# A nanobody against a LexA family protein

An aspartate on a surface loop is the landmark of this site, its negative charge sitting beside strands with exposed hydrophobic side chains. The target is a LexA family protein from Erysipelotrichales, possibly just one domain, and the binder is a 124-residue nanobody. All structures and effects described here are computed predictions, plausible but unverified by measurement.

Target sequence: MPTSYKEYFANYAKGDSMIGAGINDGDLLVFEKTNVLDNGSIGAFCVDNEEAVCKRIRKSEQGLIMLLPANEKYDPIIVDVENTCFRIVGKLALVISKR

Starting nanobody: QVQLQESGGGLVQAGGSLRLSCAASGRTFSTFYMGWFRQAPGKEREFVAAIILSSGKTYDADSVKGRFAISRDNAKNTVYLQMNSLKPEDTAVYYCAASGRKTLSTNSERYSYWGQGTQVTVSS

Modelled complex:
């Protein structure tokens, strides 16, 4: 049988920017390492070599990368990859919350 | 050290058009994107549209999508806001803003330079 290799990493959610997607401050987020995500997916991203953020990715019709919060108090992060380093680091696989 | 001067505001009937201009001067090489905000009486300042100066890519607020178009002329250090199909709810003071940050933002706090505003009034 072929073996499947998937690499994962975990980080704790910081803040409440994704609360509308069921992610609360302090939740443990498990990401599958990947550099490919479907439009509308939640993932981990690095912008301009800064620490990774968790957001929903969307691509505009003009090719801008939009990293969208799930909380109206927060602004989108909008990236033009022609001007700014951008990396997809992982795809959100699991959210572990306290009960 | 970037100065912004808006022009082109005025009174227009609903359904009409206006074009706003924003001329930038000073250390314009330190700005990466420019945008428009608006503020109606009794309301908070609202993002309208922004353009990335190097690529010409734009991002528009949903409330104006399809009706307003931001554009640029880098040779003149000027951005424009073409406003079509104007509605009375578009009545506001329109402000030009510029940012030296590399990520485009809809948050007015991310813009370091501001014009003094131009009034747009849309009558029914």
């Amino acid at each position: 049988m072929p073996t499947s290799y998937k690499e994962y990493f975990a980080n704790y959610a910081k803040g409440d920017s994704m609360i509308g997607a069921g992610i609360n401050d302090g939740d443990l987020l498990v990401f599958e390492k990947t550099n490919v995500l479907d439009n509308g997916s939640i993932g981990a991203f690095c912008v301009d070599n800064e620490e990774a953020v968790c957001k929903r990715i969307r691509k505009s019709e003009q090719g801008l990368i939009m990293l969208l919060p799930a909380n109206e108090k927060y602004d989108p992060i909008i990236v033009d990859v022609e001007n700014t380093c951008f990396r997809i680091v992982g795809k959100l696989a699991l959210v572990i919350s306290k009960r | 050290q970037v100065q912004l001067q808006e022009s082109g505001g005025g009174l227009v009937q609903a359904g009409g058009s206006l074009r706003l201009s924003c001329a930038a001067s000073g250390r314009t090489f330190s700005t990466f994107y420019m945008g428009w905000f608006r503020q109606a009486p009794g309301k908070e300042r609202e993002f309208v549209a922004a353009i990335i100066l190097s690529s010409g890519k734009t991002y528009d607020a949903d409330s104006v999508k399809g009706r307003f178009a931001i554009s640029r002329d880098n040779a003149k250090n000027t951005v424009y806001l073409q406003m079509n199909s104007l509605k009375p709810e578009d009545t506001a003071v329109y402000y030009c803003a510029a940012s030296g940050r590399k990520t485009l933002s809809t948050n007015s706090e991310r813009y370091s330079y501001w014009g003094q505003g131009t009034q747009v009034t849309v009558s029914s």

Numbering is sequential along each chain, with no antibody scheme. The landmark is target Asp80, met by Ile52, Ser55 and Lys57 of the binder's CDR2 loop. The binder's CDR3 loop runs along target Ile77 and Ile78. Each round mutates the current lead, initially the starting nanobody, and is compared with it.

## The CDR2 and CDR3 contact patches

Problem 1. Is it true that glycines in place of Leu104 and Thr106 would leave binding unaffected?

Solution. No, predicted binding drops sharply, and no reliable pose emerges. Binder Leu104 rests against target Ile78 and shares a backbone hydrogen bond with it, while binder Thr106 only grazes the target. Glycines remove side chains and add flexibility, which may unsettle this pairing.

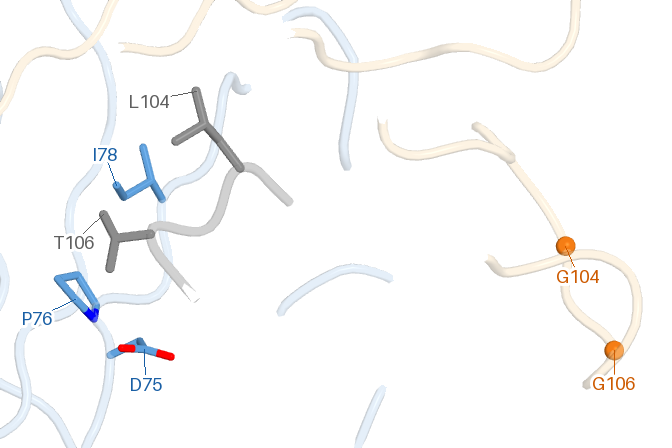
Glycines in place of Leu104 and Thr106, overlaid on the earlier pose near target Asp75, Pro76 and Ile78, with old side chains gray, new ones orange and target residues blue. Only one of the repeated predictions is pictured each time, with dashes for its possible hydrogen bonds; the text goes by what most predictions agree on, which may be fewer bonds.

Problem 2. Does combining asparagine in place of Ser55, tyrosine in place of Lys57 and lysine in place of Asn107 leave affinity intact?

Solution. No, expected affinity falls steeply, with no convincing placement. In the lead, binder Ser55 hydrogen-bonds to target Asp80, Lys57 forms salt bridges with target Asp80 and Glu82, and Asn107 touches target Asp75. Tyrosine cannot supply lysine's charge, a plausible but unisolated cause.

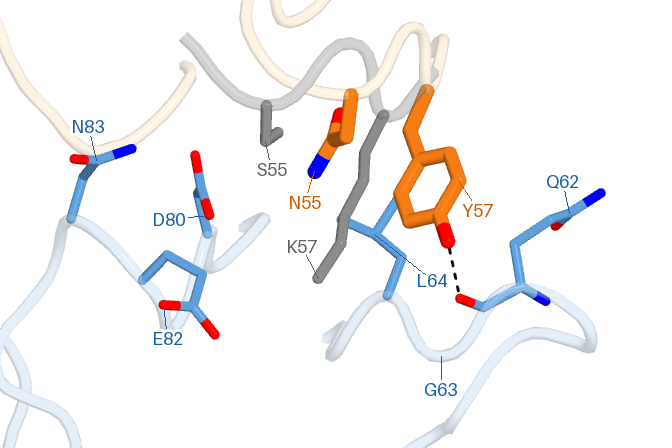
Tyrosine in place of Lys57 and asparagine in place of Ser55, near target Leu64, Asp80 and Glu82.

Problem 3. Would threonine in place of Ser54, proline in place of Gly56 and serine in place of Thr106 make a stronger or weaker candidate?

Solution. Much weaker, the prediction suggests, and its pose is uncertain. Binder Ser54 hydrogen-bonds to target Asn83, while the other two positions make only glancing contact. Proline restricts the backbone far more than glycine does, so it may distort CDR2.

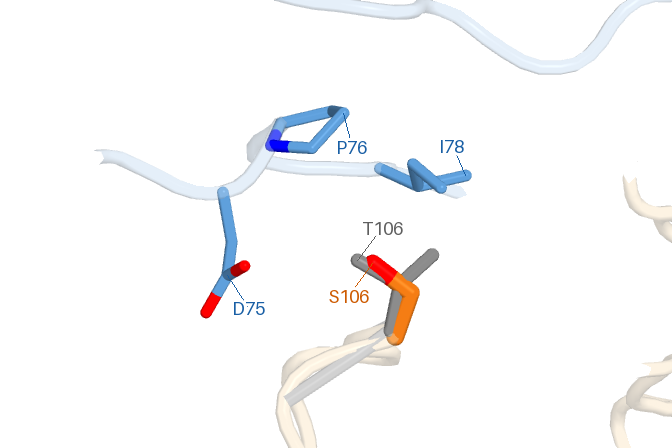
Serine in place of Thr106, overlaid on the earlier pose near target Asp75, Pro76 and Ile78.

Problem 4. Is valine in place of Ile52 harmful or helpful?

Solution. Helpful, according to the prediction, and this becomes the current lead. Both side chains lie against target Asp80, so the contacts do not explain the gain. Valine, one carbon smaller, may simply fit more comfortably.

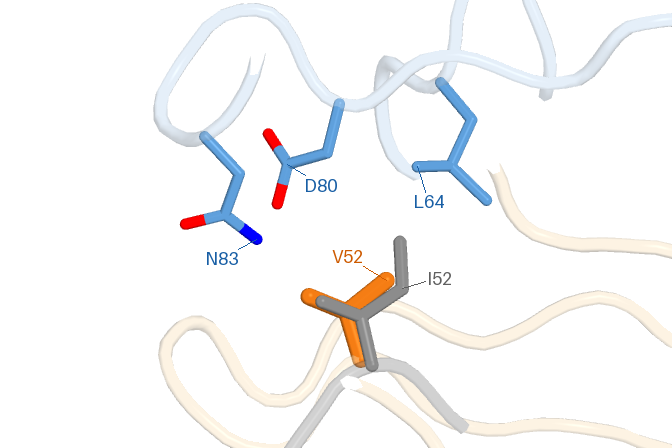
Valine in place of Ile52, near target Leu64, Asp80 and Asn83.

## The target's acidic side chains and the interface rim

Problem 5. With asparagine in place of Tyr33, leucine in place of Ser99 and phenylalanine in place of Lys102, would the complex be more or less stable?

Solution. Far less stable, as modelled, with no dependable pose. Binder Lys102 makes a salt bridge with target Asp48, which phenylalanine cannot, and a backbone hydrogen bond to target Thr84. Binder Tyr33 and Ser99 lack steady target contacts but might support the loops, so the cause stays open.

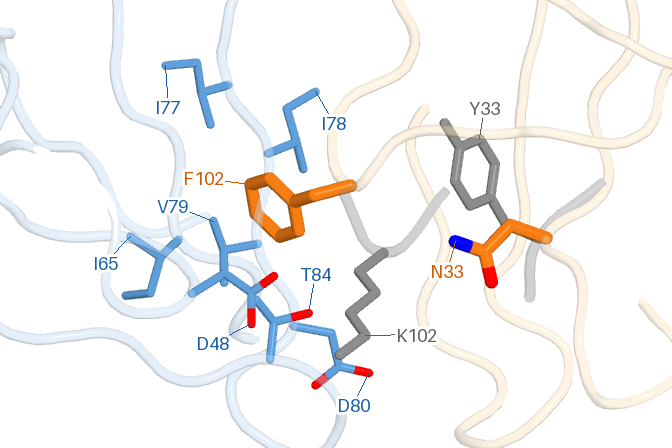
Phenylalanine in place of Lys102 and asparagine in place of Tyr33, overlaid on the earlier pose near target Asp48, Ile78, Asp80 and Thr84.

Problem 6. Is asparagine in place of Lys57, with isoleucine in place of Asn107, neutral for binding?

Solution. No, it is predicted to be severely detrimental, leaving the pose unresolved. Asparagine lacks the reach and charge with which binder Lys57 meets target Asp80 and Glu82. Isoleucine cannot reproduce the hydrogen bond from binder Asn107 to target Asp75. Either loss could matter.

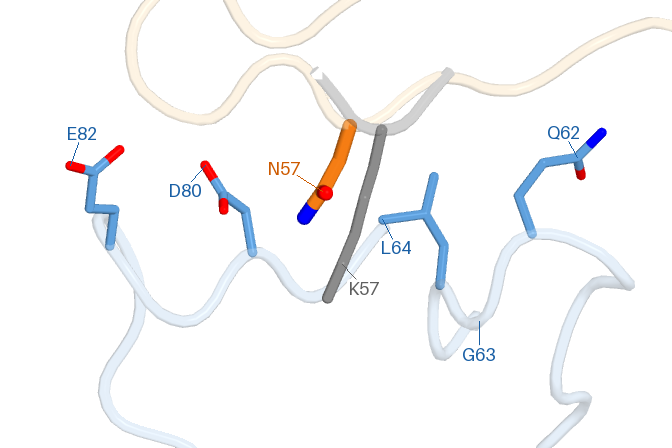
Asparagine in place of Lys57, near target Gln62, Leu64, Asp80 and Glu82.

Problem 7. Is it true that glutamine in place of Lys57 and alanine in place of Tyr59 would leave binding unaffected?

Solution. No, computed binding falls heavily, and the nanobody cannot be placed with confidence. Glutamine is fairly long but uncharged, again forfeiting the salt bridges. Alanine also removes the ring that binder Tyr59 lays against target Met66 and Ile78.

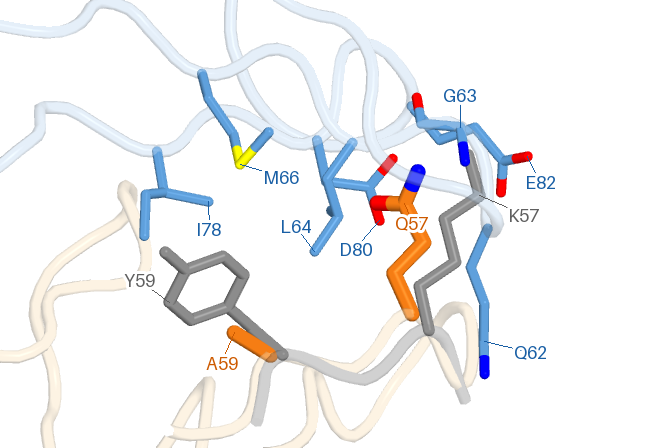
Glutamine in place of Lys57 and alanine in place of Tyr59, overlaid on the earlier pose near target Met66, Ile78, Asp80 and Glu82.

Problem 8. Does isoleucine in place of Thr31 leave affinity intact?

Solution. Yes, predicted affinity is about the same, and the lead stays. Neither side chain at this CDR1 position steadily touches the target. The salt bridge between binder Lys102 and target Asp48 disappears, suggesting that it is not essential.

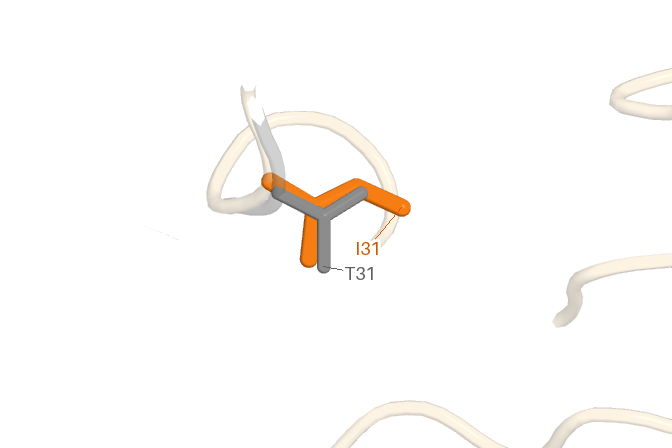
Isoleucine in place of Thr31, with no target residue close enough to draw.

Problem 9. Would phenylalanine in place of Leu104 and glutamate in place of Asn107 make a stronger or weaker candidate?

Solution. Far weaker, it seems from the prediction, which finds no trustworthy pose. Phenylalanine adds bulk where the binder's leucine meets target Ile78. Glutamate replaces a hydrogen-bond partner of target Asp75 with a like charge, so repulsion is plausible.

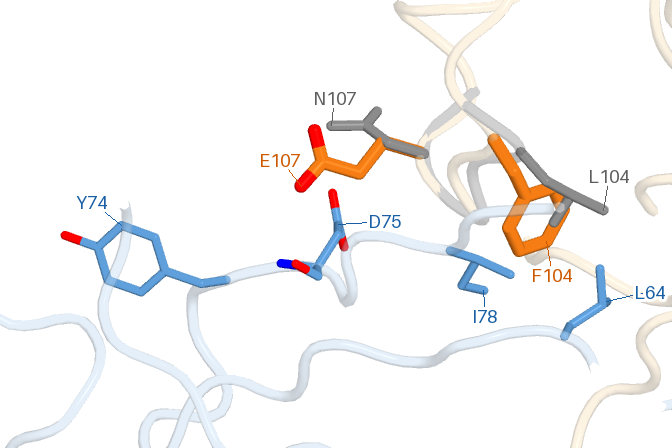
Phenylalanine in place of Leu104 and glutamate in place of Asn107, overlaid on the earlier pose near target Leu64, Asp75 and Ile78.

## The flank around target Gln62, Leu64 and Met66

Problem 10. Is proline in place of Lys57, with phenylalanine in place of Tyr59, harmful or helpful?

Solution. Very harmful, by prediction, and no clear pose remains. Phenylalanine keeps the ring that faces target Met66 and Ile78. Proline is the likelier cause, since it removes the charge facing target Asp80 and Glu82 and constrains the backbone.

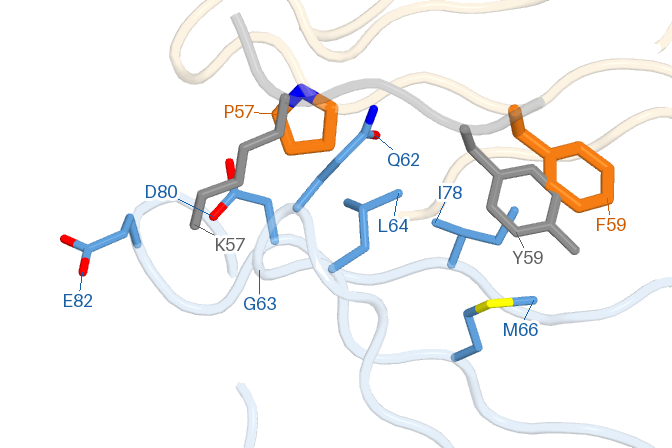
Proline in place of Lys57 and phenylalanine in place of Tyr59, near target Met66, Ile78, Asp80 and Glu82.

Problem 11. With leucine in place of Tyr59 and valine in place of Thr106, would the complex be more or less stable?

Solution. More stable, as computed, and both mutations join the current lead. Binder Leu59 only brushes target Leu64, Met66 and Ile78, where tyrosine pressed against the latter two. Binder Val106 stays marginal, and binder Thr58 loses its hydrogen bonds to target Gln62. These thinner contacts do not explain the gain, though less polar side chains may suit the surroundings of target Ile78.

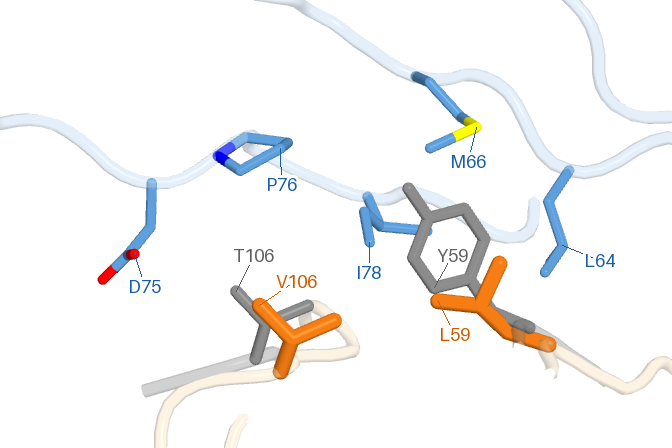
Leucine in place of Tyr59 and valine in place of Thr106, near target Leu64, Met66, Asp75 and Ile78.

Problem 12. Is combining serine in place of Phe32, arginine in place of Ser54 and phenylalanine in place of Thr58 neutral for binding?

Solution. No, it is predicted to be beneficial, and all three enter the current lead. Binder Phe58 lies against target Gln62, which threonine had only skimmed. Binder Arg54 gives up serine's hydrogen bond to target Asn83 but brings positive charge near target Glu82. Binder position 32 still just grazes target Asn83, and binder Lys102 loses some packing against target Thr84. Added surface or favorable charge could account for the gain, but neither is tested alone.

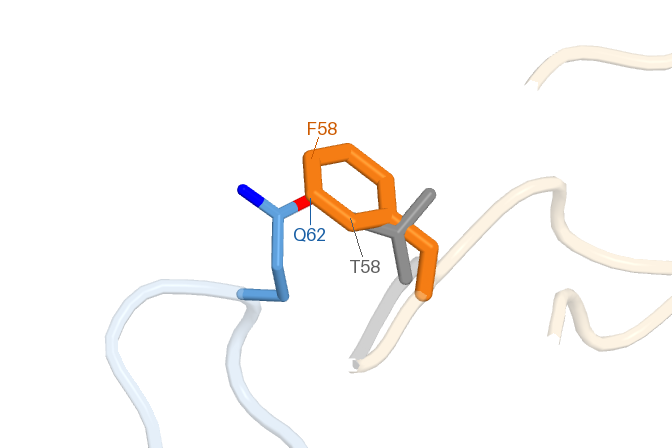
Phenylalanine in place of Thr58, beside target Gln62.

## CDR3 along the target strand

Problem 13. Is it true that histidine in place of Lys102 and phenylalanine in place of Leu104 would leave binding unaffected?

Solution. No, expected binding drops greatly. Binder His102 trades the salt bridge with target Asp48 for a hydrogen bond. Binder Phe104 keeps both interactions with target Ile78 and also reaches target Leu64. Lost charge or crowding may contribute, but the contacts hardly explain so large a fall.

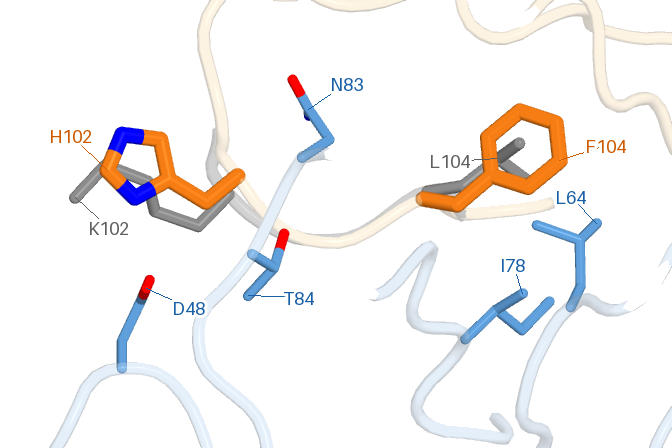
Histidine in place of Lys102 and phenylalanine in place of Leu104, near target Asp48, Leu64, Ile78 and Thr84.

Problem 14. Does combining tyrosine in place of Leu59, leucine in place of Ser99 and phenylalanine in place of Lys102 leave affinity intact?

Solution. No, modelled affinity drops. Binder Tyr59 regains contact with target Met66 and Ile78, and Leu99 has no steady partner. Binder Phe102 still touches target Asp48 and bonds to target Thr84 through its backbone, but the salt bridge is gone. New hydrogen bonds, from binder Tyr33 to target Asn83 and binder Arg54 to the backbone of target Glu82, evidently fail to compensate. Since a pose survives here, the Tyr33 mutation becomes more suspect in round 5, although the leads differ.

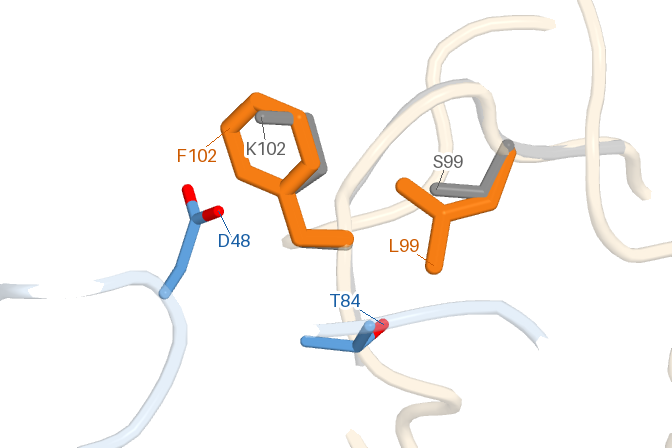
Phenylalanine in place of Lys102 and leucine in place of Ser99, with target Asp48 and Thr84.

Problem 15. Would asparagine in place of Ser55 and phenylalanine in place of Leu104 make a stronger or weaker candidate?

Solution. Much weaker, by prediction, with no credible pose. Both mutations enlarge contacting side chains: binder Ser55 hydrogen-bonds to target Asp80, and binder Leu104 pairs with target Ile78. Both spots may be short of room.

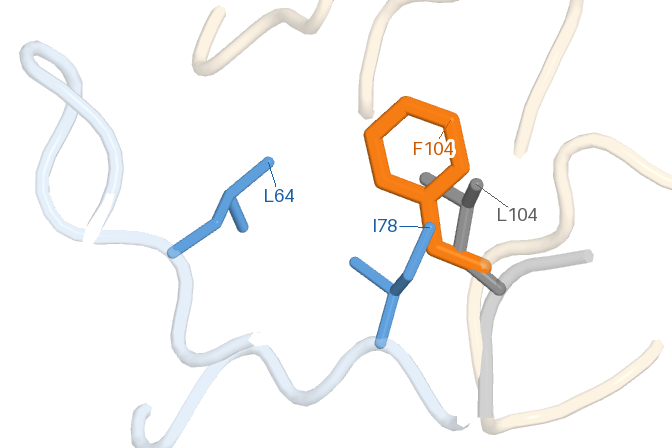
Phenylalanine in place of Leu104, near target Leu64 and Ile78.

Problem 16. Is combining threonine in place of Ser55, lysine in place of Thr103 and aspartate in place of Asn107 harmful or helpful?

Solution. Strongly harmful, the prediction indicates. Binder Thr55 keeps the hydrogen bond to target Asp80. Binder Lys103 retains contact with target Ile77, reaches target Val47 and gains a salt bridge with target Glu50. However, binder Asp107 replaces a hydrogen bond to target Asp75 with a nearby like charge, the most evident liability of the three.

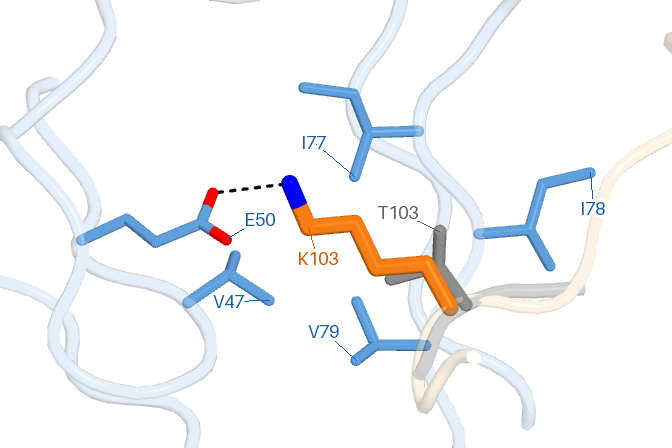
Lysine in place of Thr103, near target Val47, Glu50 and Ile77.

## What this target wants

The best design comes from round 12 and carries Ser32, Val52, Arg54, Phe58, Leu59 and Val106. It is predicted to bind far better than the starting nanobody, with moderate confidence in its interface.

Final nanobody: QVQLQESGGGLVQAGGSLRLSCAASGRTFSTSYMGWFRQAPGKEREFVAAIVLRSGKFLDADSVKGRFAISRDNAKNTVYLQMNSLKPEDTAVYYCAASGRKTLSVNSERYSYWGQGTQVTVSS

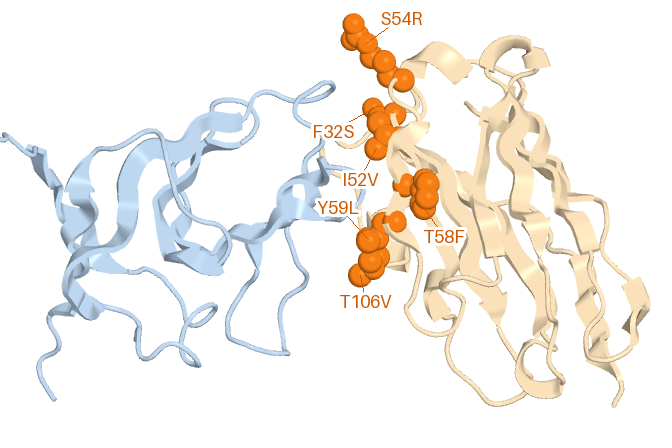
The final complex, with the target pale blue, the binder pale orange and side chains that differ from the start as orange spheres.

Around target Asp80, the predictions favor a compact valine at binder position 52, a small hydrogen-bond donor at 55, and lysine at 57, which also reaches target Glu82. Phenylalanine at binder position 58 appears to suit target Gln62, and aliphatic side chains are accommodated at 59 and 106.

In the binder's CDR3, they favor Leu104 paired with target Ile78, Thr103 against target Ile77, and a neutral hydrogen-bond donor at 107 for target Asp75. Lysine is preferred at 102, although its salt bridge with target Asp48 seems dispensable.

The predictions argue against removing the charge at binder position 57, glycine or phenylalanine at 104, acidic residues at 107 and prolines in CDR2. These warnings all come from combined mutations, so they describe patterns rather than isolated effects.